# A nanobody against a bacterial nucleotidyltransferase domain-containing protein

The starting design is a 126-residue nanobody (VHH) that lays its three CDR loops and part of its framework against a mostly helical face of the target, a bacterial nucleotidyltransferase domain-containing protein.

Target: MISDDIREELINGLREILSEKLDSIILYGSFARGDATSESDVDIALIINTSLNDDMRNAFLHWNALMDLKYEKVFSIVDIEREQIDKWGSVLPFYKNVKNEGIVLWKAA

Starting nanobody: EVQLVESGGGVVQPGGSLRLSCAASGFTVSDEWLYWYRQAAGIERELIASIGPKNYAFYVKSVKGRFTISRDNSENTMYLQMNSLRAEDTGLYYCAKVDVYFDSSRRKYRPTKTYWGQGTLVTVSS

Predicted starting complex, target first:
Amino acid sequence: MISDDIREELINGLREILSEKLDSIILYGSFARGDATSESDVDIALIINTSLNDDMRNAFLHWNALMDLKYEKVFSIVDIEREQIDKWGSVLPFYKNVKNEGIVLWKAA
Amino acid sequence: EVQLVESGGGVVQPGGSLRLSCAASGFTVSDEWLYWYRQAAGIERELIASIGPKNYAFYVKSVKGRFTISRDNSENTMYLQMNSLRAEDTGLYYCAKVDVYFDSSRRKYRPTKTYWGQGTLVTVSS
Repeated sequence: MISDDIREELINGLREILSEKLDSIILYGSFARGDATSESDVDIALIINTSLNDDMRNAFLHWNALMDLKYEKVFSIVDIEREQIDKWGSVLPFYKNVKNEGIVLWKAA
Repeated sequence: EVQLVESGGGVVQPGGSLRLSCAASGFTVSDEWLYWYRQAAGIERELIASIGPKNYAFYVKSVKGRFTISRDNSENTMYLQMNSLRAEDTGLYYCAKVDVYFDSSRRKYRPTKTYWGQGTLVTVSS
């Protein structure tokens, strides 16, 4: 699916930036289905316990661009509040896809 | 014309410290996406540290805790403080500016063009 180096760096970077706000990191889309091409985005959903403040948002955006540059890929990462995916996860197409095809890369204890 | 000039490299013993400078012209370092890379002989350049808007900094695993990236807007200069140097830190050190654009469909910044300095040599040997 994705390399061990990418997986480790996603987990470590996101945990450092988001700390206790981060509930889980989920790979979805073509890399989770196994049909990715060389032009495919790496699709990541972050389940968060509360919304990010401006400082966290800015750190995340900077780190996200760094990942693109380092790995020569597009990391399309969205954050979803846990309440929203709990509420809408069976009705909205995007949330259904994350729940149905997602591979959990990391989950808070 | 964007220009970056590195300085501060030299020869140092293991465990020693150096501070590298990256003097910028043709742009202001404030709110820019700036990077330090290094290149050991026979190896591709590797990213080691970055600093972005509001001075958020990120480091690769091999230098985290030993190196500190910073900038001084009044001097229009970026720095890399290198502590606890090891032999494997030997190499040419480059600063870089990376232009980004905001991709509204992906709601993220994406890199476009990288501007490089000429490099400053760091040698860590006993």

All structures and binding outcomes here are predictions, with no measurements behind them. Numbering runs sequentially along each chain rather than following an antibody scheme.

The binder's Trp33, Tyr35, Leu47 and Phe58 cover the target helix carrying His62, Leu66 and Leu69. From CDR3, Arg106 and Lys108 form salt bridges with target Asp41 and Asp68, respectively. Every replacement is made in the binder and judged against the working design, meaning the best so far.

## CDR2 and the charged contacts of CDR3

Gly52 in CDR2 grazes target His62, while Lys108 pairs with target Asp68 and rests on Phe75. What do p.Gly52Ser and p.Lys108Arg do together?

The design ranks far lower. No reliable pose emerges, so contacts cannot divide the blame.

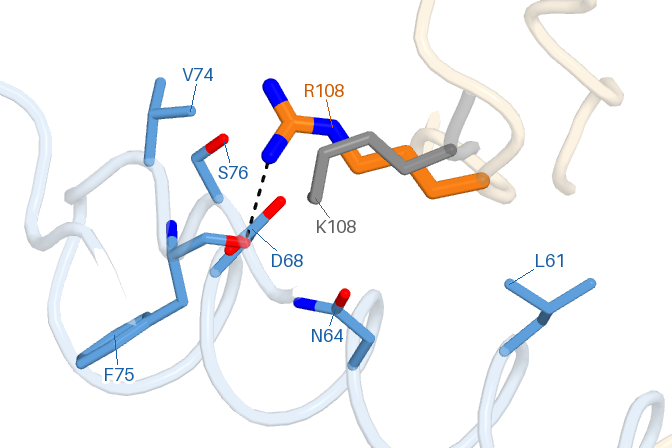
The p.Lys108Arg replacement, old side chain gray and new orange, with target residues including Asp68 and Phe75 in blue. Here and below, any dashes link polar atoms that lie close in one sampled model; the description keeps to bonds found in a majority of the models.

Tyr56 in CDR2 hydrogen-bonds to target Asp55 and lies against Asn58 and Ala59. How does p.Tyr56Thr fare?

Predicted affinity decreases sharply, and the binder's placement becomes uncertain. Threonine keeps a hydroxyl but probably cannot cover the helix as the ring does.

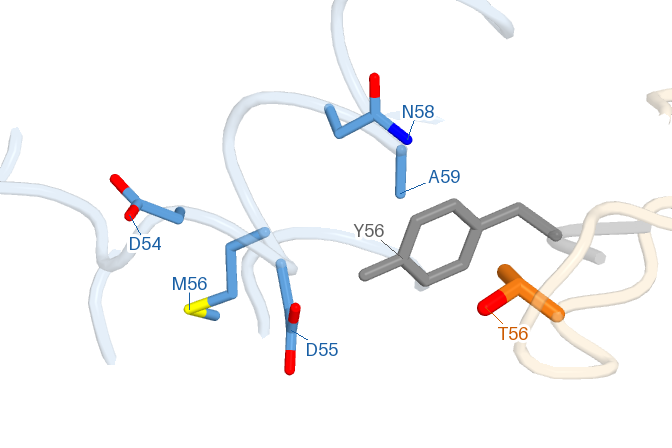
The p.Tyr56Thr replacement near target Asp55, Asn58 and Ala59.

Pro53 in CDR2 has no lasting contact with the target. What follows from p.Pro53Asp?

This design comes out far ahead in the prediction and becomes the working design. Asp53 now meets target Asn58, whose amide may suit a small polar partner in this setting.

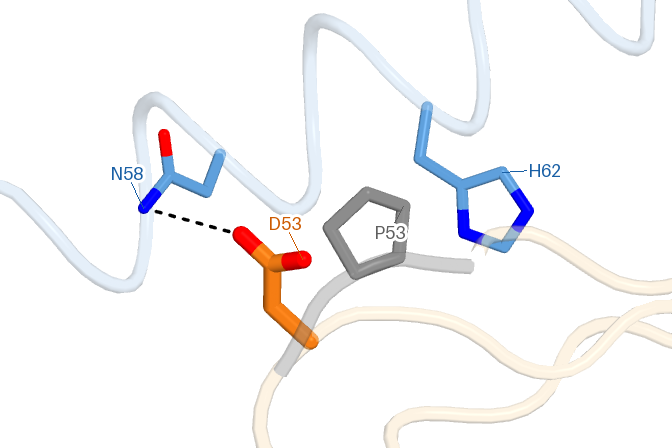
The p.Pro53Asp replacement beside target Asn58 and His62.

Ile51 and Gly52 in CDR2 only brush target His62. What happens with p.Ile51Ala plus p.Gly52Ile?

The result is expected to be a much weaker binder. Ala51 still brushes target His62, while Ile52 contacts target Ala59 and His62, with a backbone hydrogen bond to the latter. However, the binder loses the Ser50 hydrogen bond to target His62 and the Lys54 salt bridge to target Asp55. Added bulk may displace its neighbors, though neither replacement is isolated.

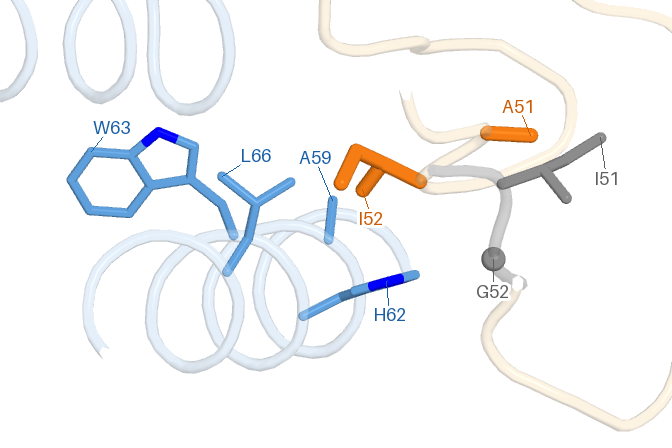
The p.Ile51Ala and p.Gly52Ile replacements with target Ala59, His62 and Trp63.

Given that same faint contact between Gly52 and target His62, what does p.Gly52Arg do alone?

It is computed to be strongly unfavorable, with no dependable pose. There may be too little room against the helix for a long, charged side chain.

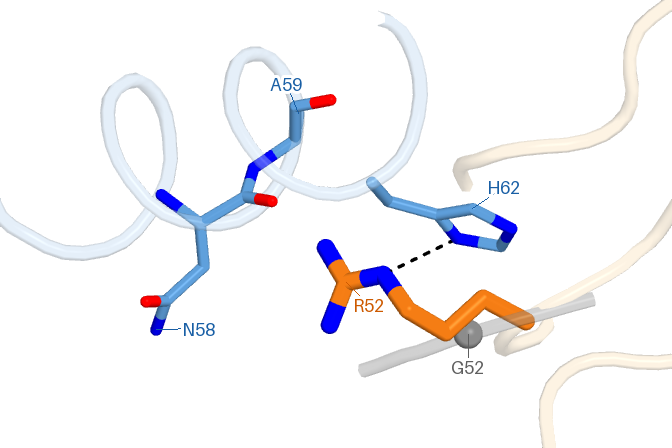
The p.Gly52Arg replacement near target Asn58, Ala59 and His62.

What if p.Gly52Tyr, beside target His62, accompanies p.Lys108Asn, at the contact with target Asp68 and Phe75?

The pair falls far behind in the prediction. Tyr52 lies against target Ala59 and His62, but Asn108 only skims the surface, and the salt bridges of binder Lys108 and Lys54 both disappear. Crowding and lost charge pairing could each contribute.

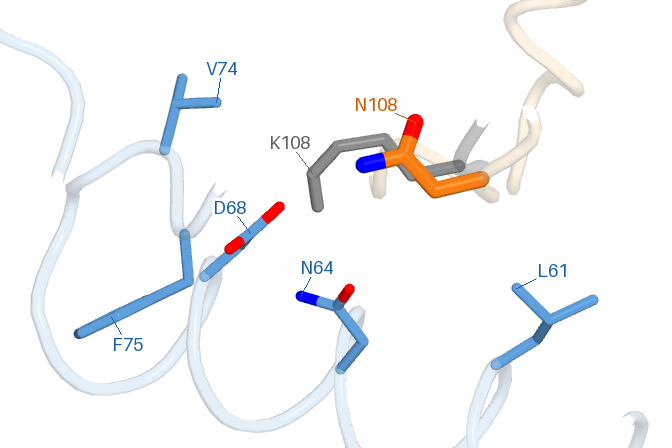
The p.Lys108Asn replacement with target Asn64, Asp68 and Phe75.

Lys108 offers its charge to target Asp68 and its side-chain surface to Phe75. How does p.Lys108Val compare?

It ranks far lower and yields no trustworthy pose. Valine is short and neutral, so losing the salt bridge is a plausible cause.

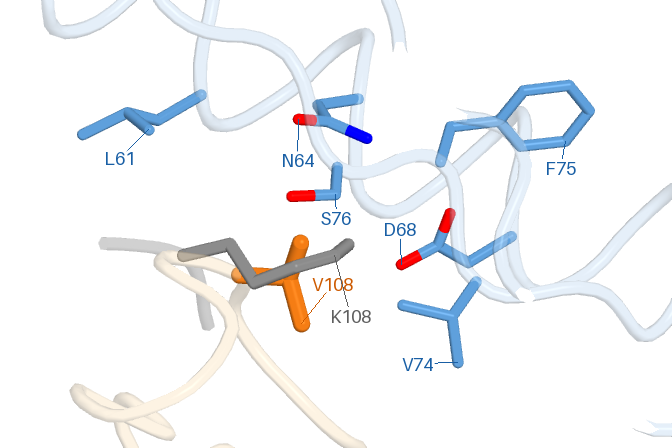
The p.Lys108Val replacement near target Asp68, Val74 and Phe75.

In the working design, Tyr56 rests on target Ala59, and Arg106 engages target Asp41 and Val74. What comes of p.Tyr56Ser with p.Arg106Lys?

Predicted affinity decreases. Lys106 keeps the salt bridge to target Asp41 but leaves Val74, and Ser56 merely grazes target His62. Reduced packing at either site could explain the decline.

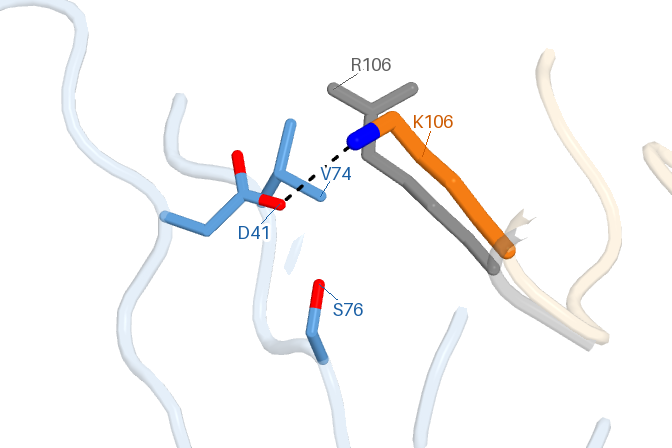
The p.Arg106Lys replacement with target Asp41, Val74 and Ser76.

## Around target His62 and Asp68

Ser50 in CDR2 hydrogen-bonds to target His62, and Tyr56 covers target Ala59. Where do p.Ser50Tyr and p.Tyr56Trp leave the design?

It comes out far behind in the prediction. Both rings contact target Ala59, and Tyr50 hydrogen-bonds to its backbone, but the pose shifts and binder Trp33, Tyr35 and Lys54 each lose a contact. The larger rings may force a poorer fit, despite a new salt bridge from binder Glu44 to target Lys70.

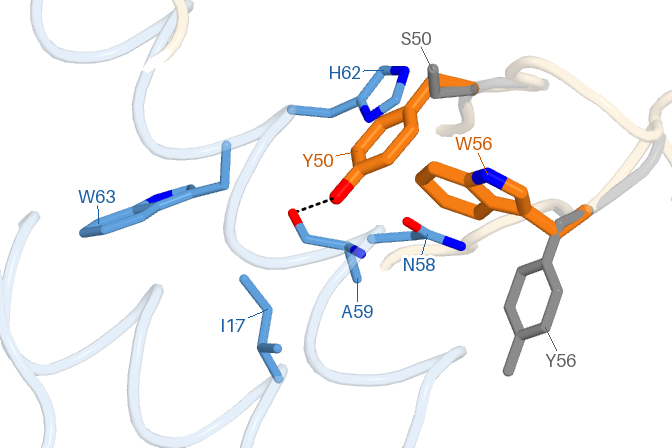
The p.Ser50Tyr and p.Tyr56Trp replacements near target Asn58, Ala59 and His62, with the old binder laid onto the new pose.

Lys108 still pairs with target Asp68 and touches Phe75. What does p.Lys108Arg do by itself?

A much weaker binder is expected, and no pose is convincing. Positive charge alone seems insufficient: arginine's broad, flat tip may not fit where lysine's does.

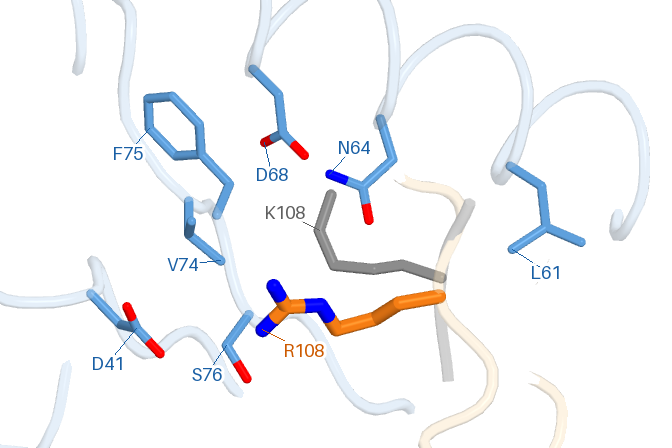
The p.Lys108Arg replacement among target Asn64, Asp68 and Phe75.

How does p.Ser50Lys, at the hydrogen bond to target His62, affect the design?

Predicted affinity drops steeply, leaving no reliable pose. Like tyrosine, lysine may be too large for this position.

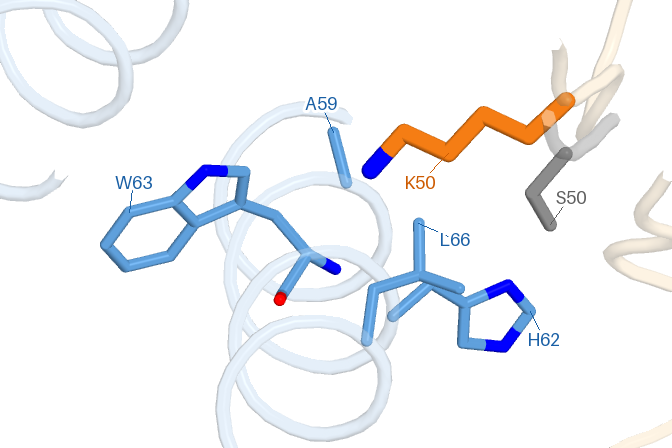
The p.Ser50Lys replacement near target His62, Trp63 and Leu66.

## CDR3 and CDR2 along the central helix

Tyr109 in CDR3 leans on target Leu61. What is the effect of p.Tyr109Leu?

The design ranks higher and becomes the working design. Leu109 touches both target Leu61 and His62, suggesting that a compact hydrophobic side chain suits this patch. Contacts elsewhere also rearrange: binder Trp33 trades target Leu61 and Ala65 for Ala59, and binder Lys61 gains a hydrogen bond to target Asn12.

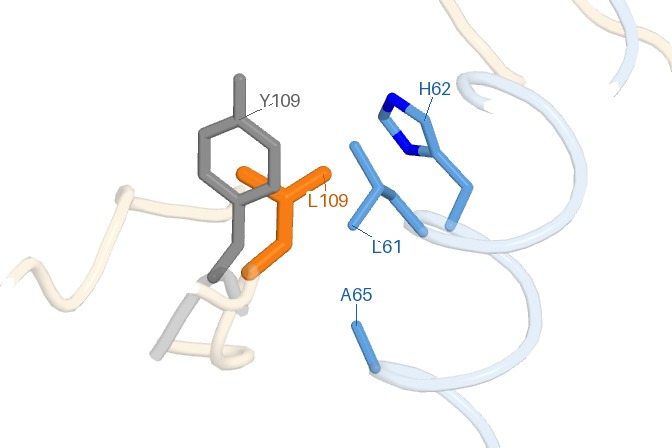
The p.Tyr109Leu replacement with target Leu61, His62 and Ala65.

Ala57 in CDR2 makes no persistent target contact, while Arg110 in CDR3 now forms a salt bridge with target Asp68. How do p.Ala57Thr and p.Arg110Phe fare together?

The pair is computed to be favorable, and both are carried forward. Thr57 stays off the target, while Phe110 settles against target Val74. With binder Lys108 available to pair with target Asp68, hydrophobic contact may be worth more than another positive charge, but neither replacement can be credited alone.

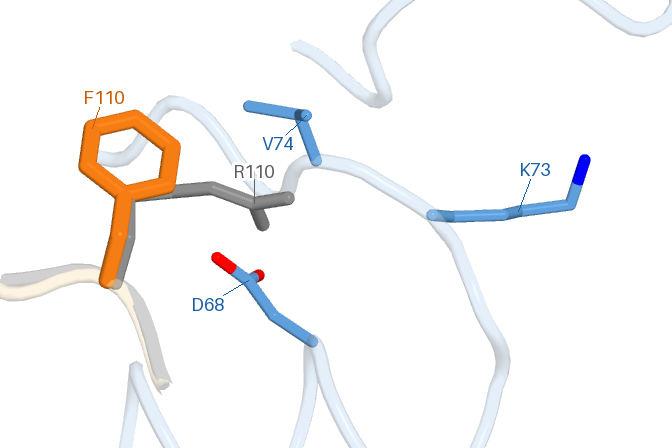
The p.Arg110Phe replacement near target Asp68, Lys73 and Val74.

Pro111 in CDR3 sits against target Ala65, Asp68 and Leu69. What does p.Pro111Tyr bring?

Predicted affinity decreases greatly. Tyr111 reaches target His62, Ala65 and Leu66, but binder Val98 loses target Leu66 and Leu69, and binder Arg107 approaches the like-charged target Arg57. Proline probably supports a loop shape that the bulky ring disturbs.

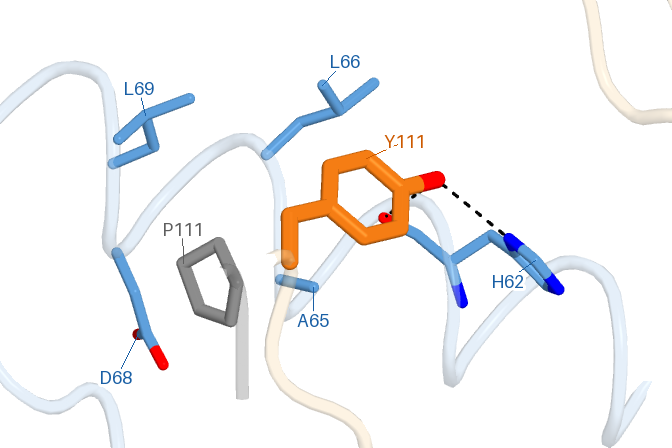
The p.Pro111Tyr replacement with target His62, Ala65, Leu66 and Leu69.

Asp53 now hydrogen-bonds to target Asn58. What happens on restoring proline with p.Asp53Pro?

The ranking is essentially unchanged, and the working design keeps Asp53. Pro53 hardly reaches target Asn58, but binder Trp33 gains a hydrogen bond to it. This may compensate, although the contacts do not fully explain why aspartate matters so much more in the starting design.

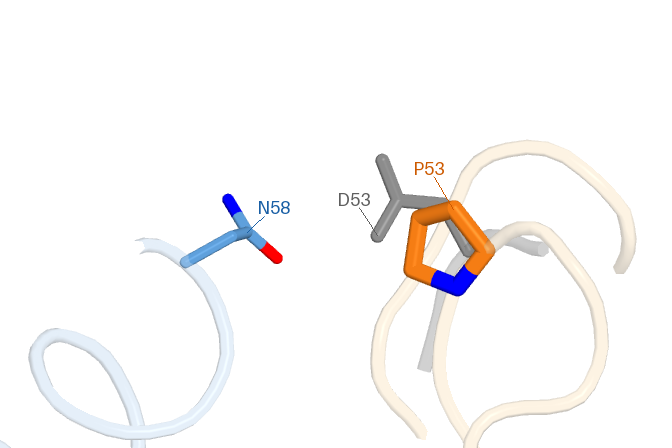
The p.Asp53Pro replacement beside target Asn58.

Tyr56 continues to rest on target Ala59. How does p.Tyr56Arg compare?

It ranks far lower. Arg56 keeps that contact and adds a salt bridge and hydrogen bond with target Asp55, yet binder Phe58 loses target Gly13 and Glu16, and binder Arg107 nears target Arg57. Tyrosine may seat the wider interface better than a local charge pair does.

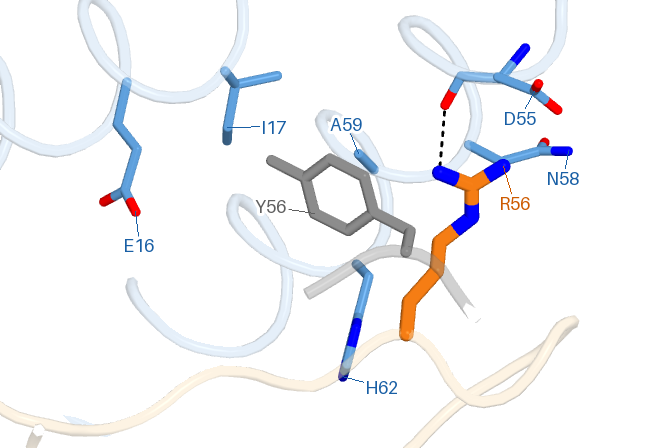
The p.Tyr56Arg replacement near target Asp55, Asn58 and Ala59.

## The whole interface

The best design carries p.Pro53Asp, p.Ala57Thr, p.Tyr109Leu and p.Arg110Phe. It is expected to be a much stronger binder than the start, and its interface is modelled with confidence.

Final nanobody: EVQLVESGGGVVQPGGSLRLSCAASGFTVSDEWLYWYRQAAGIERELIASIGDKNYTFYVKSVKGRFTISRDNSENTMYLQMNSLRAEDTGLYYCAKVDVYFDSSRRKLFPTKTYWGQGTLVTVSS

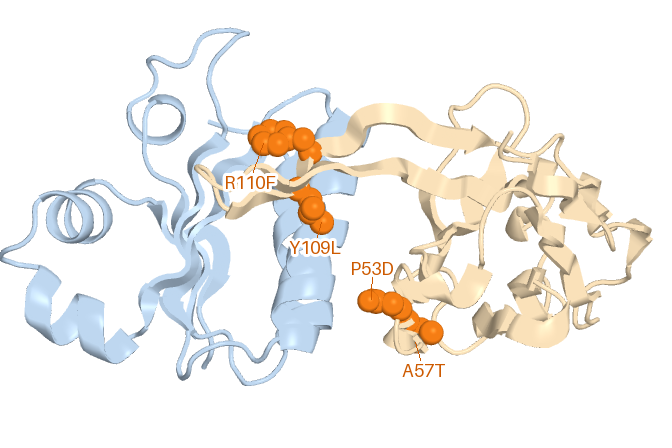
The final complex, target pale blue and binder pale orange, with side chains that differ from the start as orange spheres.

The predictions favor a binder that covers the target's helices with aromatic and aliphatic side chains: Trp33, Tyr35, Leu47, Tyr56, Phe58, Val98, Leu109 and Pro111. Phe110, favored together with Thr57, extends that cover to target Val74. Around this core, binder Lys54, Lys64, Arg106 and Lys108 pair with target Asp55, Glu16, Asp41 and Asp68, respectively.

Among the binder residues tried, the predictions prefer small ones at 50 and 52, tyrosine at 56, lysine at 108, leucine at 109 and proline at 111. The advantage of aspartate at 53 depends on the surrounding sequence. They disfavor added bulk at 50, 52 or 111, even the charge-preserving arginine at 108, and new local contacts that cost established ones elsewhere.